# Substitutions in an antibody Fv against the iron donor protein CyaY

The target is CyaY from Alphaproteobacteria: MNNFKEAANKTLNQIFDMVEKNYEFLEVDFEDENLKIEKDEKVFIVSVHNPTSQIWLSSPISGAHHFELINNTNDWIGTRDKNLNLIKVLEMELGSLK

The starting Fv is: VH: QVQLQESGGGLVQPRGSLKLSCAASGFDFGDYDMNWVRQAPGKGLEWVARILDAKALGATYYADSVRDRFTISRDDSQSMLYLQMNNLKTEDTGIYYCVRKKFSSPVYYWGQGTTLTVSS VL: DIQLTQSPSSLAVSAGEKVTMNCKSSQNLLFSARGRNYLAWYRQKPGQSPKLLIYWGSTRESGVPDRFTGSGSGTDFTLTISSVQAEDLAVYYCKQSLSPTTFGGGTKLEIK

The site centres on an acidic strand and turn, D29 to E33, with F30 among the charges. A helix carrying N9, L12, N13, F16, D17 and E20 lies on one side, and strands carrying N34, K36, E38 and I45 on the other.

Antibody residues are always marked heavy or light, and unmarked residues belong to CyaY. Numbering is sequential along each chain. All structures and all changes in binding are computational predictions that no measurement has confirmed.

## Step 1: heavy S105N

Heavy S105N scores about level with the starting design and is not kept. Serine and asparagine alike only graze E31 from this CDR-H3 position.

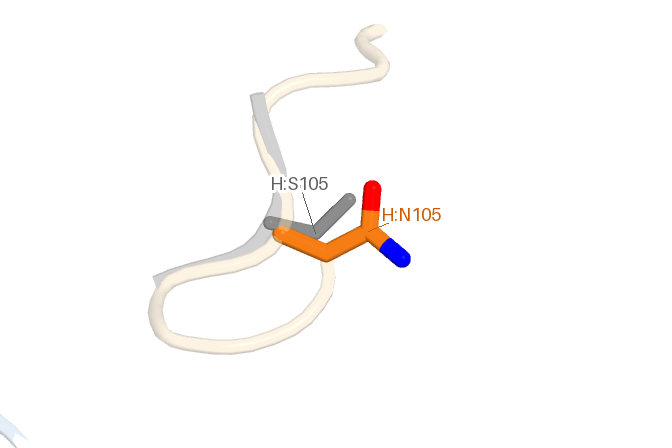
Heavy S105N, with the old side chain gray and the new one orange; target residues, blue in other close-ups, are too distant to be drawn. Here and below, any dashes link polar atoms that lie close in one sampled model; a bond that most other predictions lack is treated as absent in the text.

## Step 2: heavy S104G

Heavy S104G scores above the starting design and becomes the best design so far. The serine packs against D29 and hydrogen bonds to it. Glycine gives that up but keeps the backbone hydrogen bond to E31, while heavy R50 gains a salt bridge with E31. A more flexible backbone may help CDR-H3 settle against the strand.

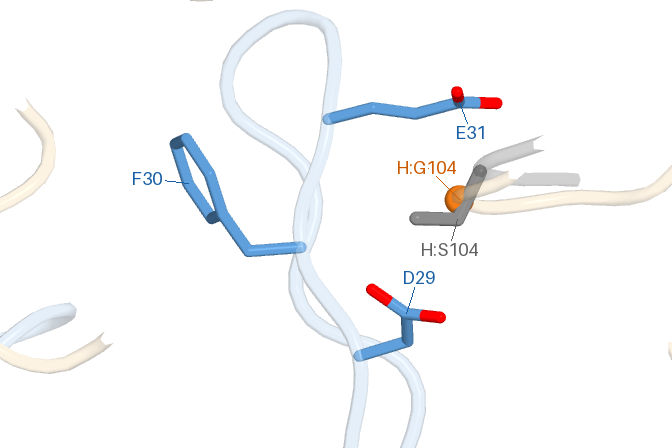
Heavy S104G beside D29, F30 and E31.

## Step 3: heavy K102N, light F31H, light L98R

Together, heavy K102N, light F31H and light L98R score far below the best design so far and are dropped. The pose shifts. Light F31 rests on N13, F16 and F30, whereas histidine keeps F16 and hydrogen bonds to D17 and E20. Light R98 loses the leucine's packing on F30 and its backbone hydrogen bonds with D32 and E33. Heavy 102 is peripheral either way, so the likelier cause is putting polar groups beside F30.

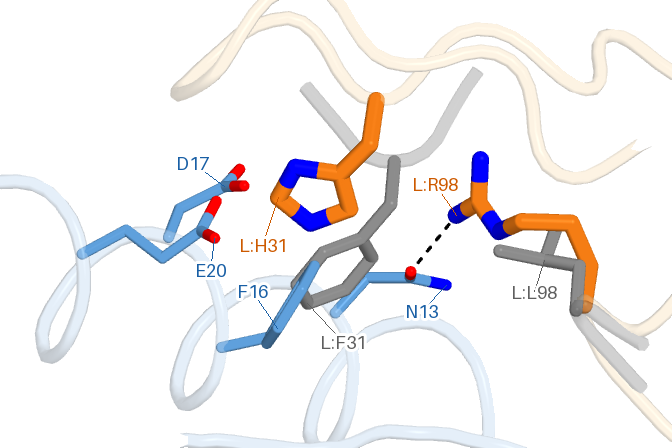
Light F31H and light L98R near N13, F16, D17 and E20, with the old binder laid onto the new pose.

## Step 4: heavy A56N, heavy F103L, light S32R

With heavy A56N, heavy F103L and light S32R, the design scores far below the best so far and is discarded. The original residues contact I45, the stretch from D29 to K36, and N13, respectively. The variant cannot be placed reliably, so no new contacts are available to explain the drop.

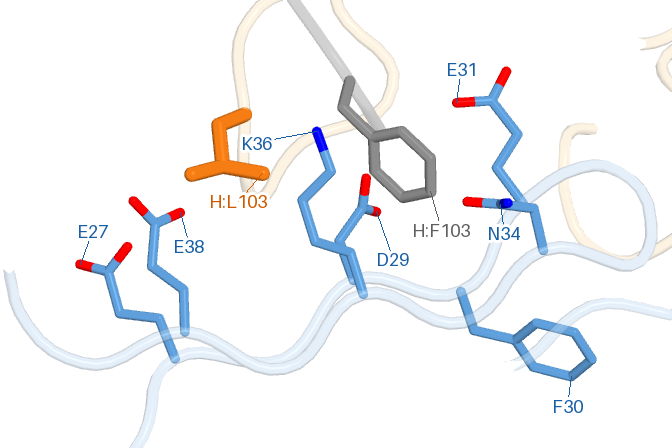
Heavy F103L with D29, F30, E31, N34 and K36.

## Step 5: light S97T

Light S97T leaves the score essentially unchanged and is not adopted. This CDR-L3 residue bonds to D32 backbone to backbone, which threonine also does. Hydrogen bonds from heavy K55 to D40 and from the light T101 backbone to D32 disappear at no evident cost.

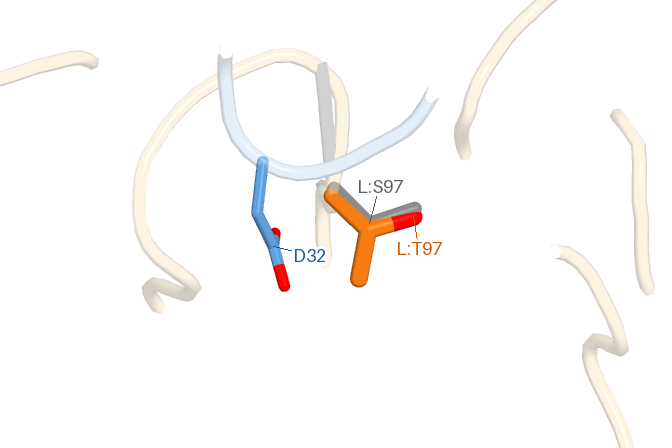
Light S97T next to D32.

## Step 6: heavy R50N, heavy F103Y, light S99D

The combination of heavy R50N, heavy F103Y and light S99D scores far below the best design so far and is dropped. Beforehand, heavy R50 pairs with E31 and D32, heavy F103 lies across the strands, and light S99 touches E33. No dependable pose emerges afterwards. Aspartate beside E33 could be repelled, but that is conjecture.

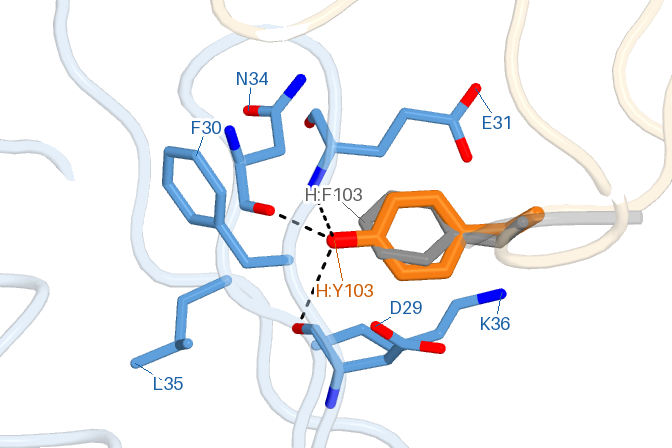
Heavy F103Y among D29, F30, E31, N34, L35 and K36.

## Step 7: heavy A56S, light L98Y, light S99G

Heavy A56S, light L98Y and light S99G score above the best design so far, and all carry forward. Light Y98 keeps the F30 packing and the backbone bonds with D32 and E33, and adds a hydrogen bond to N9. Heavy S56 trades packing on I45 for a hydrogen bond to K36, and light G99 largely lets go of E33. Elsewhere, light R36 regains a salt bridge with D29 and heavy Y61 loses N34. The tyrosine plausibly helps, though its share is not isolated.

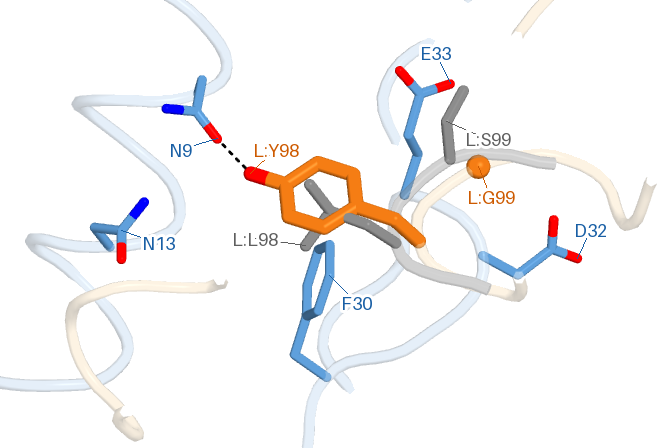
Light L98Y and light S99G with N9, N13, F30, D32 and E33.

## Step 8: light R34K

Light R34K scores on a par with the best design so far, so arginine stays. Both side chains lie against F16 and form a salt bridge with D29, suggesting that either long, positive residue serves.

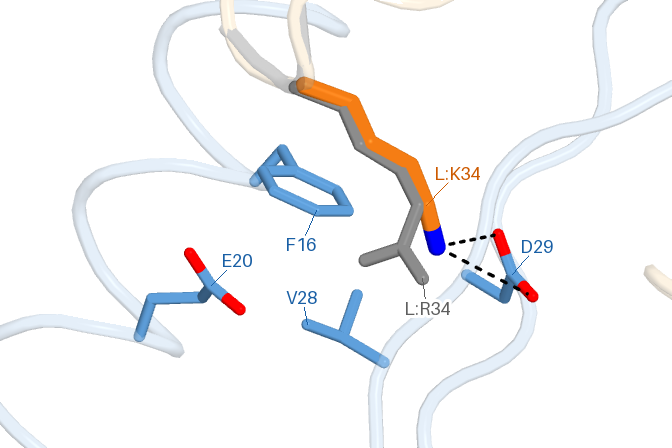
Light R34K near F16, E20, V28 and D29.

## Step 9: light Y98R

Light Y98R scores far below the best design so far and is rejected. Arginine finds a salt bridge with D17 but abandons N9, F30 and the backbone pairing with D32 and E33. The new charge pair apparently cannot replace that hold on the turn.

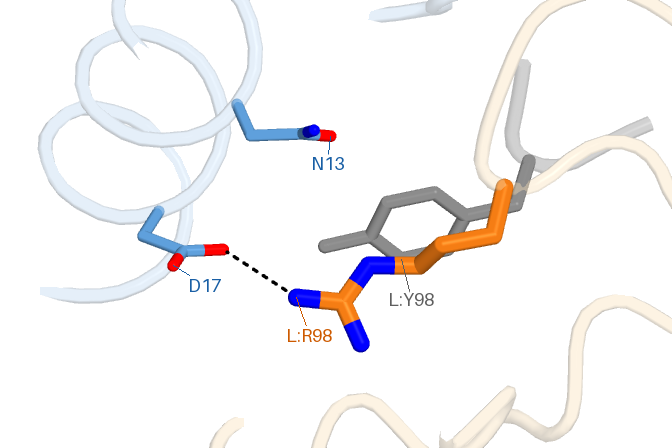
Light Y98R near N13 and D17, with the old binder laid onto the new pose.

## Step 10: heavy R50T, heavy S105Q, light S32E

With heavy R50T, heavy S105Q and light S32E, the design scores above the best so far and replaces it. Heavy T50 gives up the salt bridges with E31 and D32, and heavy Q105 remains marginal. Light E32 keeps the backbone hydrogen bond to N13 but loses the side-chain one. Meanwhile, light S97 gains packing and a hydrogen bond with E31. The substituted residues' own contacts do not explain the improvement.

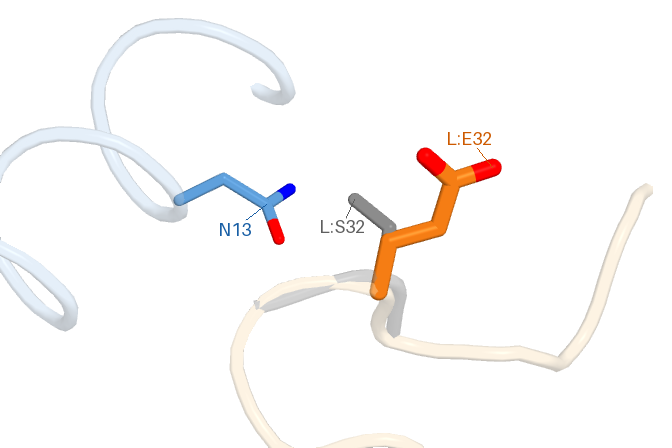
Light S32E beside N13.

## Step 11: light R34G, light Y38L, light S97A

Light R34G, light Y38L and light S97A score below the best design so far and are not kept. Glycine loses the D29 salt bridge and most contact with F16. Leucine still touches F30 but cannot hydrogen bond to its backbone, and both leucine and alanine lose E31. Light R36 also releases D29. The cost probably reflects these lost partners for the acidic strand.

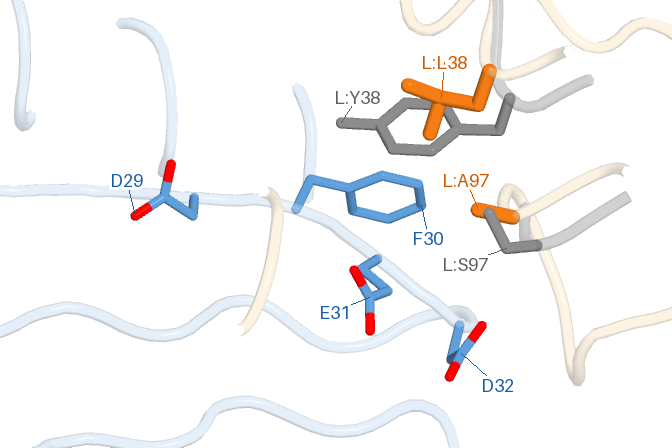
Light Y38L and light S97A along D29, F30, E31 and D32.

## Step 12: heavy F103K, light R34Y, light Y98N

Combining heavy F103K, light R34Y and light Y98N scores below the best design so far, which stands. Lysine makes no lasting contact where the phenylalanine covered the strands, despite the nearby acids. Light Y34 keeps F16 but loses D29, and light N98 keeps F30 and E33 but loses N9 and D32. Any of these could contribute.

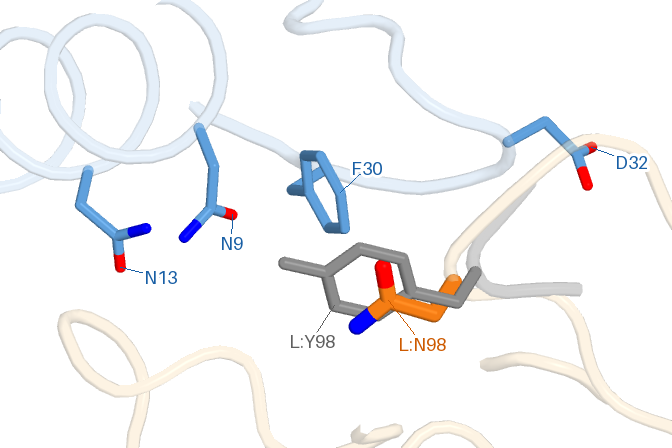
Light Y98N with N9, N13, F30 and D32.

## Step 13: heavy K101E

Heavy K101E scores far below the best design so far and is discarded. The lysine forms a salt bridge with E31. With glutamate, the Fv adopts a different pose in which this residue merely brushes H49 and P51. Repulsion from the acidic strand is the likely reason.

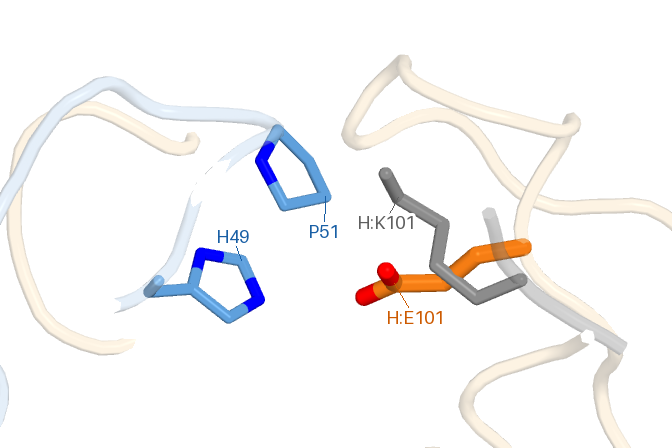
Heavy K101E near H49 and P51, with the old binder laid onto the new pose.

## Step 14: light F31I

Light F31I scores far below the best design so far, and phenylalanine stays. The ring spans L12, N13, F16 and F30, while isoleucine reaches only F16 and F30. Light E32 and light A33 also lose contacts with N13. Hydrophobicity alone seems insufficient without the ring's reach and shape.

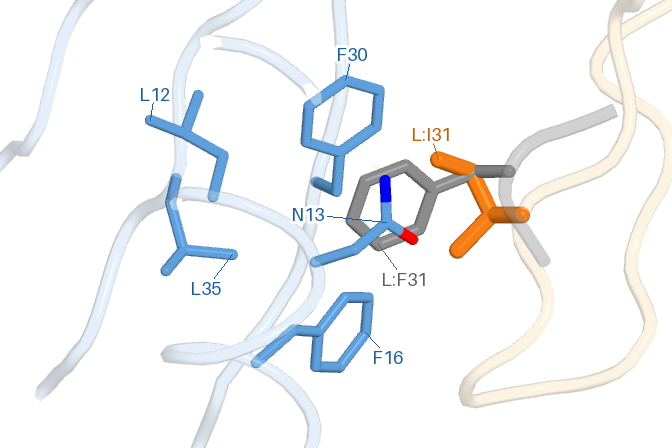
Light F31I among L12, N13, F16, F30 and L35.

## Step 15: light A33E

Light A33E scores below the best design so far and is dropped. Glutamate preserves the alanine's contacts with N13 and F16 but also presses against D17, where the like charges probably repel.

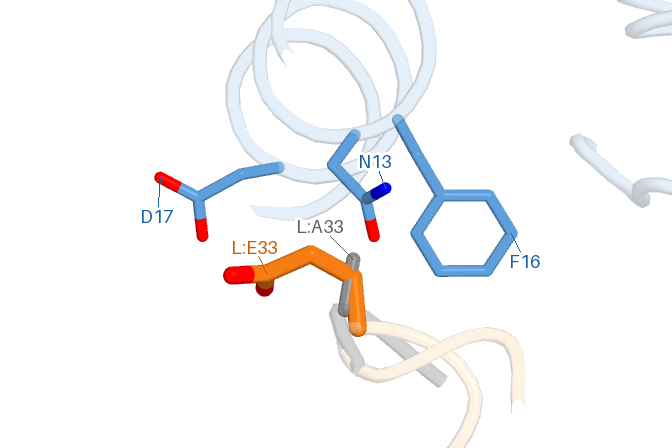
Light A33E beside N13, F16 and D17.

## Step 16: heavy F103Y

On its own, heavy F103Y scores below the best design so far and is not kept. Tyrosine retains most of the packing and adds hydrogen bonds to the backbone of D29, E31, N34 and K36. However, heavy K55 loses E41 and light S97 loses its hydrogen bond to E31. Accommodating the hydroxyl may cost more than its bonds return.

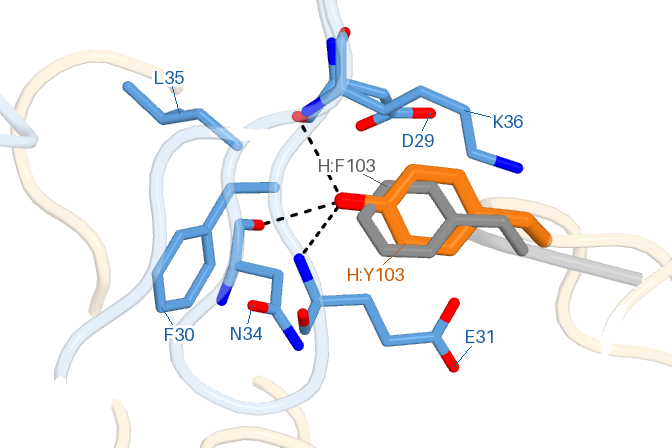
Heavy F103Y against D29, F30, E31, N34, L35 and K36.

## The final design and what CyaY wants

The best design overall comes from step 10 and scores far above the start, with a confidently predicted interface. It carries heavy R50T, heavy A56S, heavy S104G, heavy S105Q, light S32E, light L98Y and light S99G.

Its sequence is: VH: QVQLQESGGGLVQPRGSLKLSCAASGFDFGDYDMNWVRQAPGKGLEWVATILDAKSLGATYYADSVRDRFTISRDDSQSMLYLQMNNLKTEDTGIYYCVRKKFGQPVYYWGQGTTLTVSS VL: DIQLTQSPSSLAVSAGEKVTMNCKSSQNLLFEARGRNYLAWYRQKPGQSPKLLIYWGSTRESGVPDRFTGSGSGTDFTLTISSVQAEDLAVYYCKQSYGPTTFGGGTKLEIK

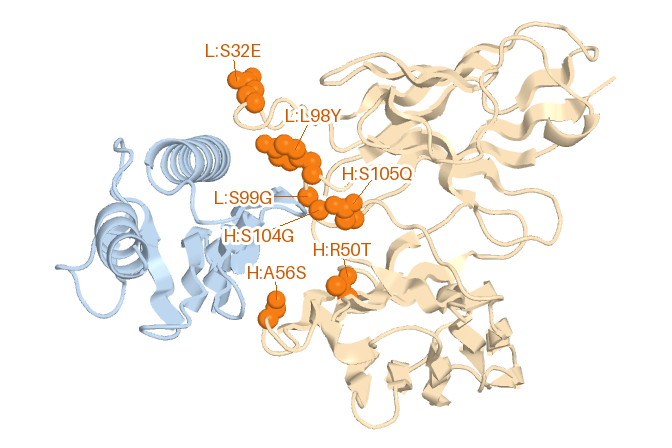
The final complex, with CyaY pale blue, the Fv pale orange and side chains that differ from the start as orange spheres.

The predictions favor aromatic side chains around F30. Phenylalanine at light 31 bridges helix and strand, and phenylalanine at heavy 103 covers the strands. Tyrosines at light 38 and light 98 combine packing with hydrogen bonds, and the CDR-L3 backbone pairs with D32 and E33.

They also favor well-placed charges: heavy K101 against E31, and arginine or lysine at light 34 against D29. Light R36, heavy D53 and heavy K55 pair with D29, K36 and E38, respectively, but are never varied. Glycine at heavy 104 is the only improvement shown in isolation.

The substitutions to avoid, by these predictions, are acids facing E31 or D17, arginine at light 98, and replacements for either phenylalanine, even conservative ones. An extra salt bridge or hydrogen bond does not reliably improve predicted binding when it disturbs existing contacts.